Minibinder edits against a peptidyl-prolyl cis-trans isomerase, one mutant at a time

The target is a peptidyl-prolyl cis-trans isomerase from Opisthokonta.

Target sequence: MTNPKVFLDMSANGLKLGRIVIELRADVVPKTAENFRALCVGTKSLSFKGSRFHRIIPGFMCQGGVSDDVYVAADFADENFKLKHLGPGIVSMANAGRNTNGSQFFICTAATPWLDGKHVVFGQVIEGYDVVQSMEKRGSARGQVNCRVLIDDCGELKDEEAPSQEAGDKENKTSDQ
Starting minibinder: MTEEQKEKKKEIIKKIYDLSKISLEELYKRKFEPHVLPLIVREDDNGLYVELEGERFYLDDDFYDAFEEYLKEELQ

Co-folded model of the target and the binder:
Amino acid sequence: MTNPKVFLDMSANGLKLGRIVIELRADVVPKTAENFRALCVGTKSLSFKGSRFHRIIPGFMCQGGVSDDVYVAADFADENFKLKHLGPGIVSMANAGRNTNGSQFFICTAATPWLDGKHVVFGQVIEGYDVVQSMEKRGSARGQVNCRVLIDDCGELKDEEAPSQEAGDKENKTSDQ
Amino acid sequence: MTEEQKEKKKEIIKKIYDLSKISLEELYKRKFEPHVLPLIVREDDNGLYVELEGERFYLDDDFYDAFEEYLKEELQ
Repeated sequence: MTNPKVFLDMSANGLKLGRIVIELRADVVPKTAENFRALCVGTKSLSFKGSRFHRIIPGFMCQGGVSDDVYVAADFADENFKLKHLGPGIVSMANAGRNTNGSQFFICTAATPWLDGKHVVFGQVIEGYDVVQSMEKRGSARGQVNCRVLIDDCGELKDEEAPSQEAGDKENKTSDQ
Repeated sequence: MTEEQKEKKKEIIKKIYDLSKISLEELYKRKFEPHVLPLIVREDDNGLYVELEGERFYLDDDFYDAFEEYLKEELQ
């Protein structure tokens, strides 16, 4: 409930690979998490929907995000480096040096501790890591991807609604009407 | 490839490496080639590229070969 969950529905040359679900650590990096969430929800001018994982290196990571110059959002600062690249399923920002975060991100397929303090970690794959492994197989040592690995659909997963925690004791009876 | 072309590619490699701020020794110890850093990489009809100072530098086999050569020279 507190951290957003987003999904990426993946395909490779039209073959459905399945869904990846990512928890975004808004509790630690709220601005970075909100940037990613917004790109998953999308607007008419900027969205991950239809974008590629354009650089995949087996044993290291799968890199995606919007690579079209026309839709690149303004760079934003490295929010903090509190979360570390601890292992497979970590989601972190690609960049071009300090304070150059945009839309490009990577999903780790191994621990990458040499990136700690240089790339902002903001999420973790919580479902569908087998889909990430299927994507990983489409890459190469130099990062070339042997097919079109696409985000066919993406968005936010909302938890089933329950009474809010501060409003959970309110028992107004509108249903008896 | 001419000596002038090799020197220009080395300059570009140095700029890309400087942007990453990761030590060459650390990369070597982890057996990752420097061209696999999670840098922002873009794509046009000609392929994947890195943009530096308004110029596009395509990540083709010649680029990667130059990067490996640069590393061998710097780690001697």

Every structure and every effect on binding described here comes out of a prediction model, so treat them as reasonable guesses, not measurements.

1. The first mutant carries F32I, P38S and I40D, all in the binder's long loop between helix 2 and strand 1. In the template, F32 has no steady contact. P38 sits against the target's F60, F106, L115 and H119, I40 lies on its A94, N95 and Q104, and both pair backbone to backbone with N95. Variant F32I, P38S, I40D, scored against the target: a predicted loss in affinity, so the template stays. The model doesn't settle where the new side chains go. A likely reason is that small polar S38 and charged D40 are poor stand-ins for nonpolar side chains.

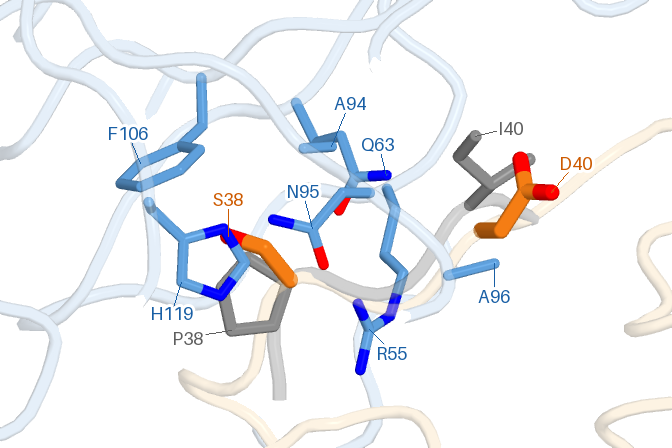
P38S and I40D laid onto the earlier design's pose, with the old side chains gray, the new ones orange and target residues including N95, F106 and H119 blue. These views use one predicted model apiece and draw its polar contacts as dashes; only those that persist from model to model count as bonds in the text.

2. This mutant has F32Q and P38N, in the same loop. F32 still has no steady contact to lose, while P38 has its nonpolar neighbors and the backbone pairing with the target's N95. The F32Q, P38N variant's grip on the target is predicted to be looser than before, and the template is kept. Again the new contacts are unclear. Polar N38 probably suits the greasy surface around the target's F60, F106 and L115 less well, though F32Q may share the blame.

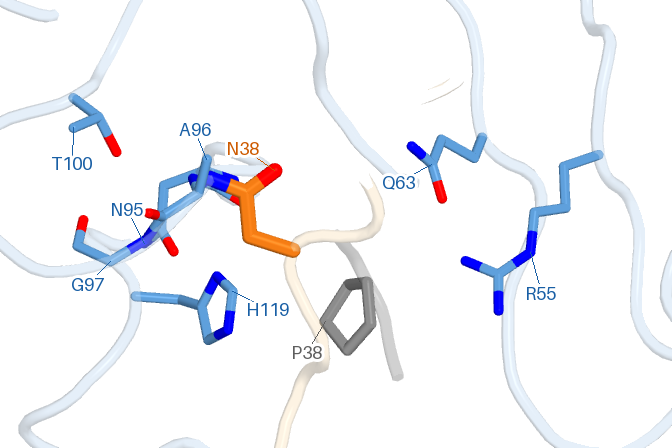
P38N laid onto the earlier design's pose, near the target's R55, Q63, N95 and H119.

3. Here there is a single edit, L39Q, between the two loop residues that pair with N95. L39's one listed contact is a hydrogen bond from its backbone to the target's Q63. When L39Q is introduced into the template, predicted binding declines, and the edit is dropped. Q39 has no dependable placement. Since a backbone bond doesn't need a leucine, the contacts alone don't explain the loss; perhaps the loop simply tolerates a polar side chain poorly here.

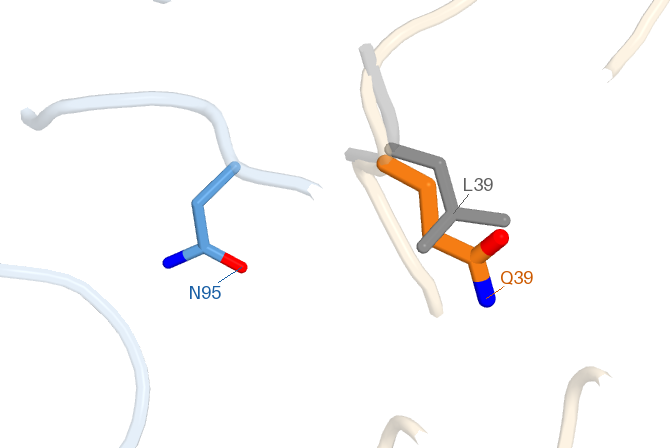
L39Q beside the target's N95.

4. L39T and E43Q come together. L39 has its backbone bond to the target's Q63, and E43, near the end of the loop, forms a salt bridge with the target's R52. Variant L39T, E43Q, scored against the target: a loss in affinity, by prediction, and the template doesn't change. Neither new residue is placed reliably. Q43 is neutral and can't form a salt bridge with R52, which may well contribute, but L39T can't be ruled out.

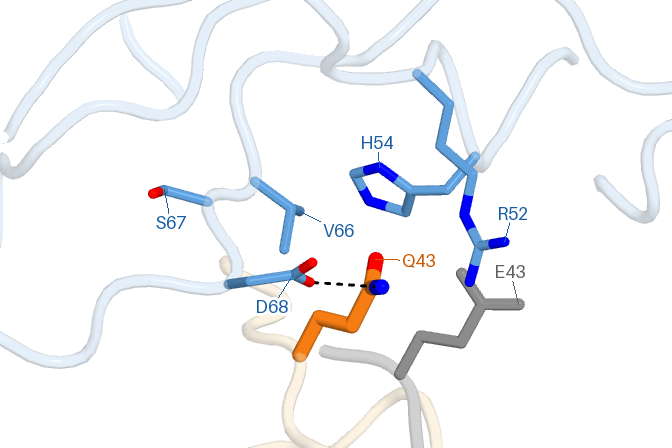
E43Q near the target's R52, H54 and D68.

5. The edits are P38G and I40V. P38 brings its contacts with the target's F60, F106, L115 and H119, I40 its contacts with A94, N95 and Q104, and both their backbone pairing with N95. The P38G, I40V variant's grip is predicted to be no tighter or looser than before, so the template stays. V40 keeps everything I40 had. G38 keeps only the backbone pairing, but the backbone of the binder's V36 gains a hydrogen bond to the target's W114, which may offset the lost side chain.

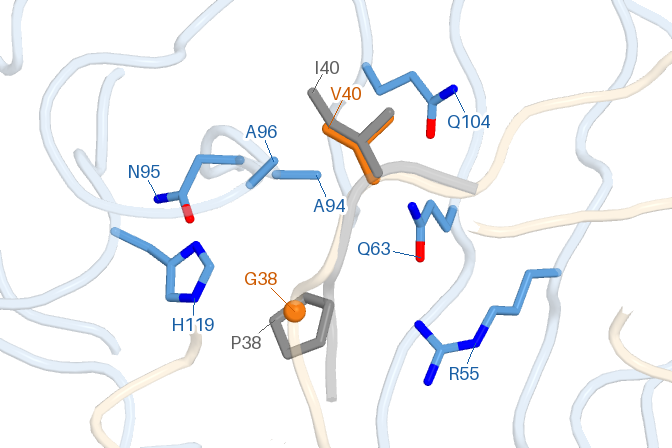
P38G and I40V near the target's A94, N95, Q104 and H119.

6. Three edits go in: I22M in the loop between helices 1 and 2, plus L39Q and V41K in the long loop. I22 touches the target's W114 and K118. L39 has its backbone bond to Q63. V41 hydrogen-bonds through its backbone to H54 and Q104 and lies against H54 and R55. When I22M, L39Q and V41K are introduced into the template, binding is expected to decline, and none is kept. None of the three has a clear new position. L39Q already loses alone, and a positive K41 near the target's R55 probably doesn't help.

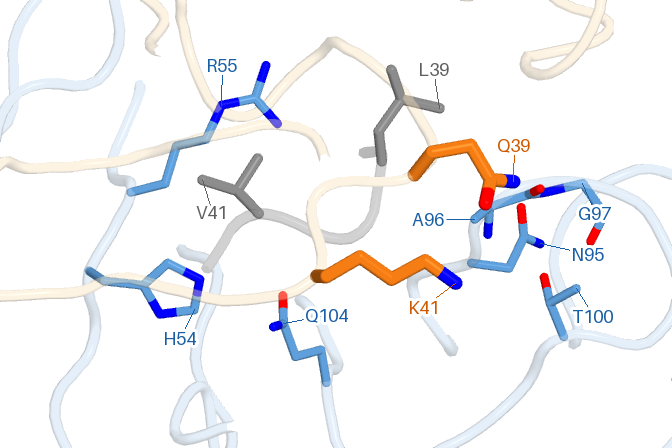
L39Q and V41K laid onto the earlier design's pose, near the target's H54, R55, N95 and Q104.

7. P38G is now tried by itself, removing the side chain that touches the target's F60, F106, L115 and H119. Variant P38G, scored against the target: no change in predicted affinity. The template keeps its proline. G38 holds the backbone pairing with N95, and V36 again gains its backbone bond to W114. So the proline side chain seems to earn little here, or that new bond makes up for it.

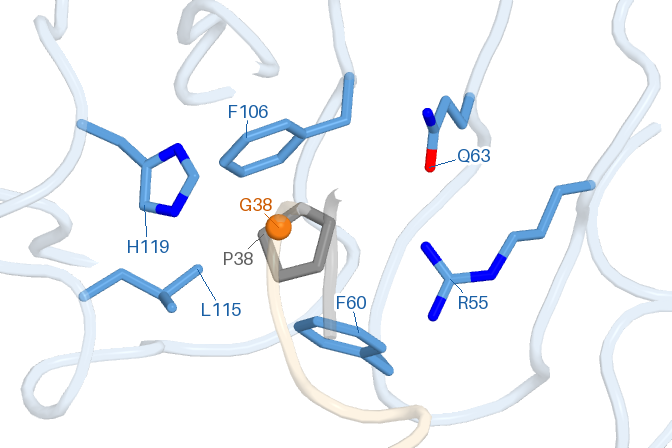
P38G near the target's F60, F106, L115 and H119.

8. L37W and P38M sit side by side. L37 contributes a backbone hydrogen bond to the target's R55, and P38 has the contacts just described. The L37W, P38M variant's grip on the target is predicted to be far tighter than before, and it becomes the new template. W37 keeps the backbone bond and adds side-chain contact with R55. M38 keeps all of P38's contacts and adds M61 and Q63. A likely reason is that two larger side chains cover more of the target, but the pair can't be split.

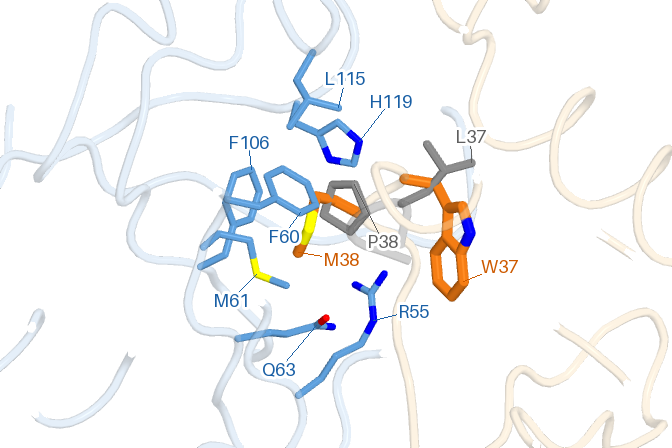
L37W and P38M among the target's R55, F60, M61, F106 and L115.

9. This mutant has R30S in helix 2 and L48D in strand 1. R30 rests against the target's W114 and L48 against its H54. When R30S and L48D are introduced into the template, predicted binding holds steady, so neither is taken up. S30 still touches W114. D48 gives up H54 for a salt bridge with the target's R52, and that trade of greasy contact for charge pairing may roughly balance.

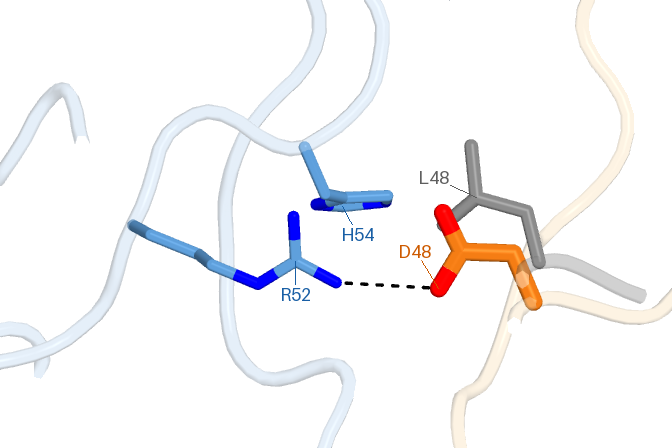
L48D near the target's R52 and H54.

10. R30S returns, joined by L39N and I40D. R30 touches the target's W114, L39 has its backbone bond to Q63, and I40 has its contacts with A94, N95 and Q104 plus the pairing with N95. Variant R30S, L39N, I40D, scored against the target: an expected loss in affinity, and the template stands. S30 and N39 keep their contacts. D40 keeps the pairing and even adds a side-chain hydrogen bond to N95's backbone, but loses A94. Burying a charge where a greasy side chain sat may cost more than that bond returns.

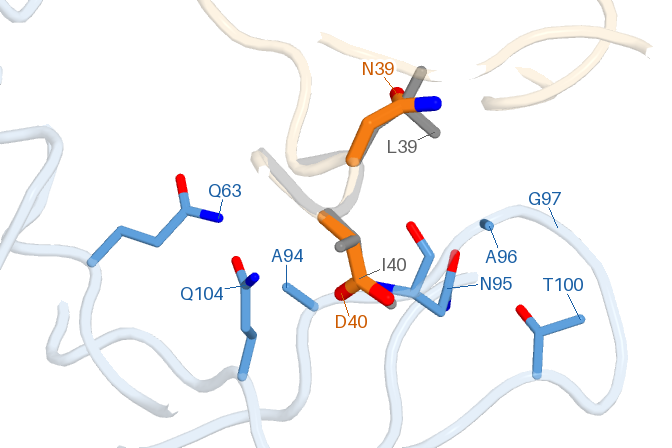
L39N and I40D near the target's Q63, A94, N95 and Q104.

11. The only edit is K21R, in the loop between helices 1 and 2. K21 lies against the target's K118 and hydrogen-bonds to it through its backbone. The K21R variant's grip is predicted to be tighter than before, and R21 joins the template. R21 keeps those contacts, reaches the target's R98, and adds a side-chain hydrogen bond to K118's backbone. That extra bond probably outweighs having like charges close together at R98.

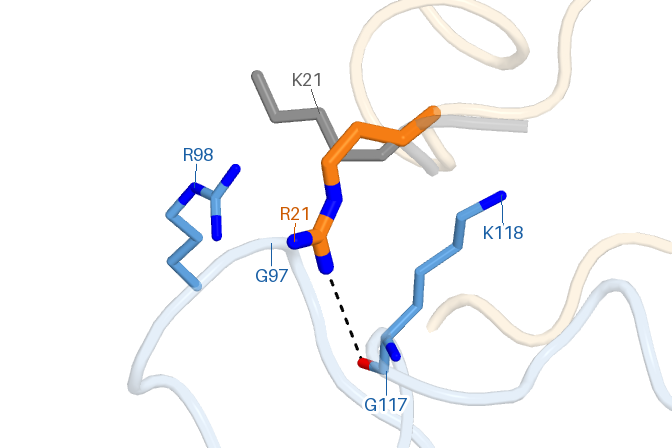
K21R near the target's R98, G117 and K118.

12. K10F, in helix 1, is paired with H35M, in the long loop. K10 has no steady contact. H35 makes a backbone hydrogen bond to the target's R55 and touches R142. When K10F and H35M are introduced into the template, predicted binding improves, and both are carried forward. F10 still touches nothing steadily. M35 gives up the old contacts for light ones with R55, I57, F60 and A141. A nonpolar side chain plausibly suits that patch better, although K10F can't be excluded as a contributor.

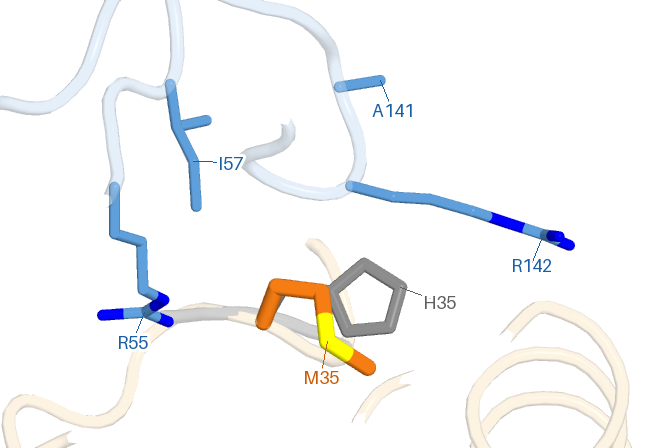
H35M near the target's R55, I57, A141 and R142.

13. E26L, in helix 2, comes with W37D, in the long loop. E26 now forms a salt bridge with the target's K118, while W37 has its backbone bond and side-chain contact with R55. Variant E26L, W37D, scored against the target: a large predicted loss in affinity, so the template stays. Neither new residue is placed with any certainty. L26 can't pair with a lysine's charge, and D37 lacks the tryptophan's broad aromatic surface; either could matter.

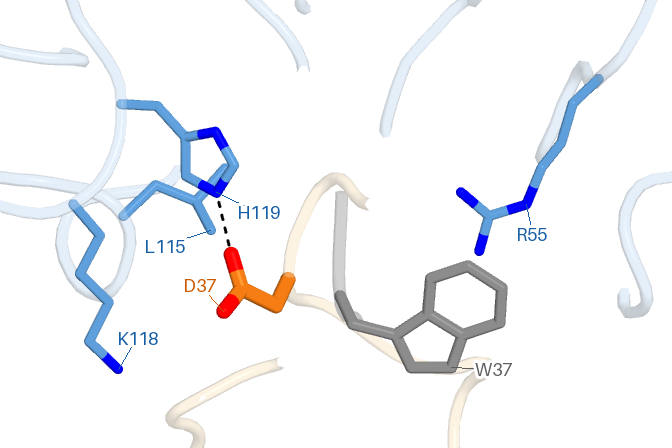
W37D near the target's R55, L115, K118 and H119.

14. E33R and P34I fall in the long loop and E51L in strand 1. None of the three old residues has a steady contact. The E33R, P34I, E51L variant's grip on the target is predicted to be tighter than before, and it becomes the template. I34 lightly touches the target's I57 and A141, while R33 and L51 touch nothing steadily. Elsewhere I22 and L27 now meet W114 and V36 meets F60, though R21 loses its backbone bond to K118 and R30 its contact with W114. More nonpolar contact is a fair guess at the cause, with no single edit to credit.

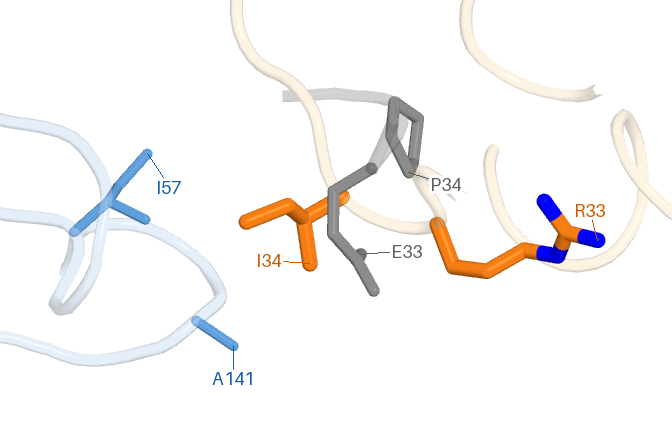
E33R and P34I near the target's I57 and A141.

15. The edits are I34E, I40E and V41A, all in the long loop. I34 grazes the target's I57 and A141, I40 has its contacts around N95, and V41 has backbone bonds to H54 and Q104 plus contact with H54. When I34E, I40E and V41A are introduced into the template, predicted binding declines, and they are discarded. E34 and E40 still touch the same residues, A41 keeps only the backbone bonds, and L48 gains R55. Contacts barely change, so the likelier problem is placing two negative charges against largely nonpolar neighbors.

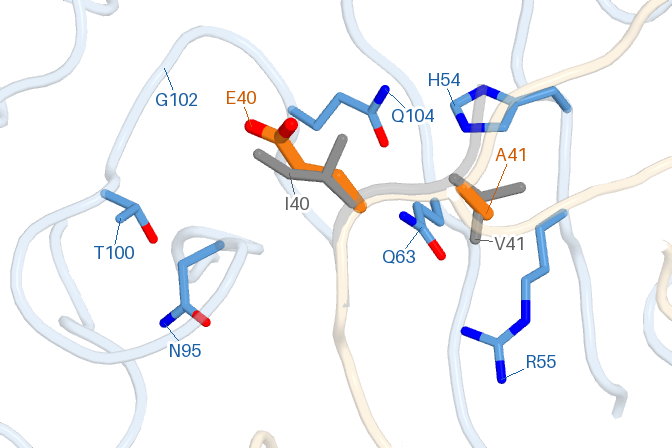
I40E and V41A near the target's H54, R55, N95 and Q104.

16. I34L and V36I change only the shape of greasy side chains. I34 grazes the target's I57 and A141; V36 touches F60 and W114 and bonds to W114 through its backbone. Variant I34L, V36I, scored against the target: a large loss in affinity, as modelled, and the template is unchanged. L34 loses A141 and I36 loses F60. R30 regains W114, but L27 and F32 let go of it. The fit may be tight enough for small shape changes to matter, though these contacts don't fully explain so large a drop.

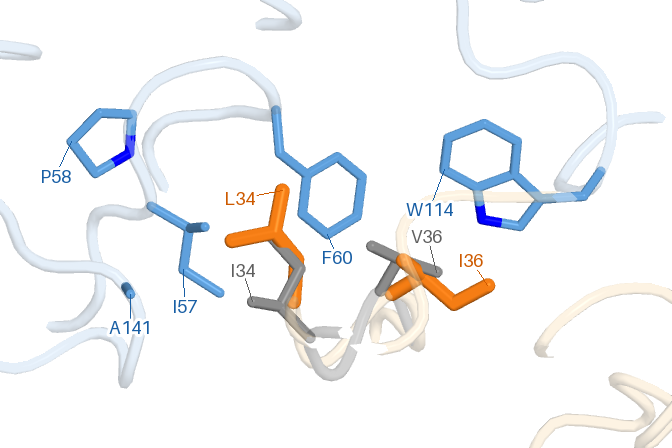
I34L and V36I near the target's I57, F60, W114 and A141.

17. L19F, in helix 1, joins M38S and I40D in the long loop. L19 touches the target's A96 and G97, M38 spans F60, M61, Q63, F106, L115 and H119, and I40 covers A94, N95 and Q104. The L19F, M38S, I40D variant's grip is predicted to be far looser than before, so the template stays. None of the new residues settles into a clear position. Swapping two nonpolar loop residues for polar ones is the likeliest cause, with L19F's share unknown.

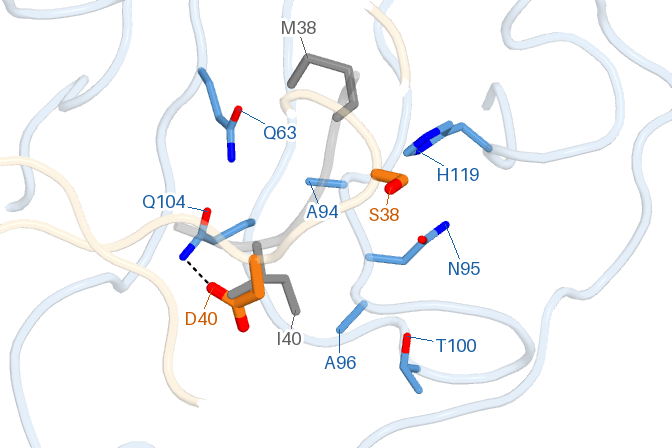
M38S and I40D near the target's Q63, N95, Q104 and H119.

18. E43Y, in the long loop, is combined with D61E, in helix 3. E43 forms a salt bridge with the target's R52, and D61 with its R142. When E43Y and D61E are introduced into the template, predicted binding declines sharply, and neither is kept. E61 keeps its salt bridge, but Y43 only lies against R52 and H54. E26 and R30 gain W114 and V41 gains R55, while L27 loses W114. Losing the charge pairing at R52 is the plainest explanation, though not an isolated one.

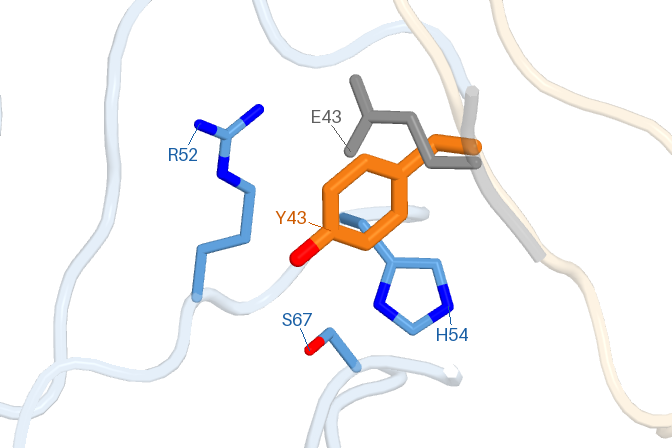
E43Y near the target's R52, H54 and S67.

The overall best is therefore the mutant from paragraph 14, predicted to bind far better than the start. It carries K10F, K21R, E33R, P34I, H35M, L37W, P38M and E51L.

Final design: MTEEQKEKKFEIIKKIYDLSRISLEELYKRKFRIMVWMLIVREDDNGLYVLLEGERFYLDDDFYDAFEEYLKEELQ

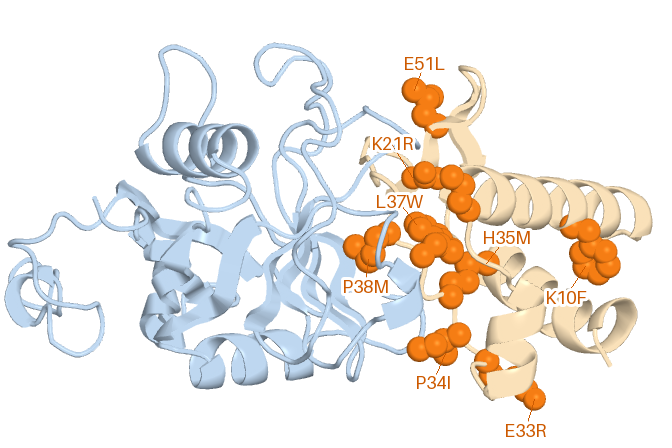
The whole final complex, with the target pale blue, the binder pale orange and the side chains that differ from the start shown as orange spheres.

What this target wants, going by the predictions, is a mostly nonpolar loop from binder residue 34 to 41, with charges at its edges. Position 38 favors a long nonpolar side chain: methionine arrives with the largest gain, glycine merely matches proline, and serine and asparagine appear only in losing mutants. Position 40 wants isoleucine or valine; aspartate and glutamate lose each time, always in company. Leave L39 alone: glutamine loses there by itself. Tryptophan is favored at 37, next to the target's R55, and methionine at 35, though both arrived with partners. I34 and V36 look sensitive even to similar greasy replacements, and V41 has no successful substitute.

For charge, arginine at 21 is the clearest single gain, thanks to its reach to the target's K118 backbone. Keep an acid at 43 for the target's R52, since neutral glutamine and tyrosine both sit in losing mutants. D61, D65 and E68 all pair with the target's R142; only D61 was varied, and glutamate keeps that contact without showing whether it is as good. Around the target's W114, I22, L27, F32 and V36 supply nonpolar contact worth preserving. Above all, avoid putting polar or charged side chains at 38 and 40, even when the backbone pairing with N95 survives.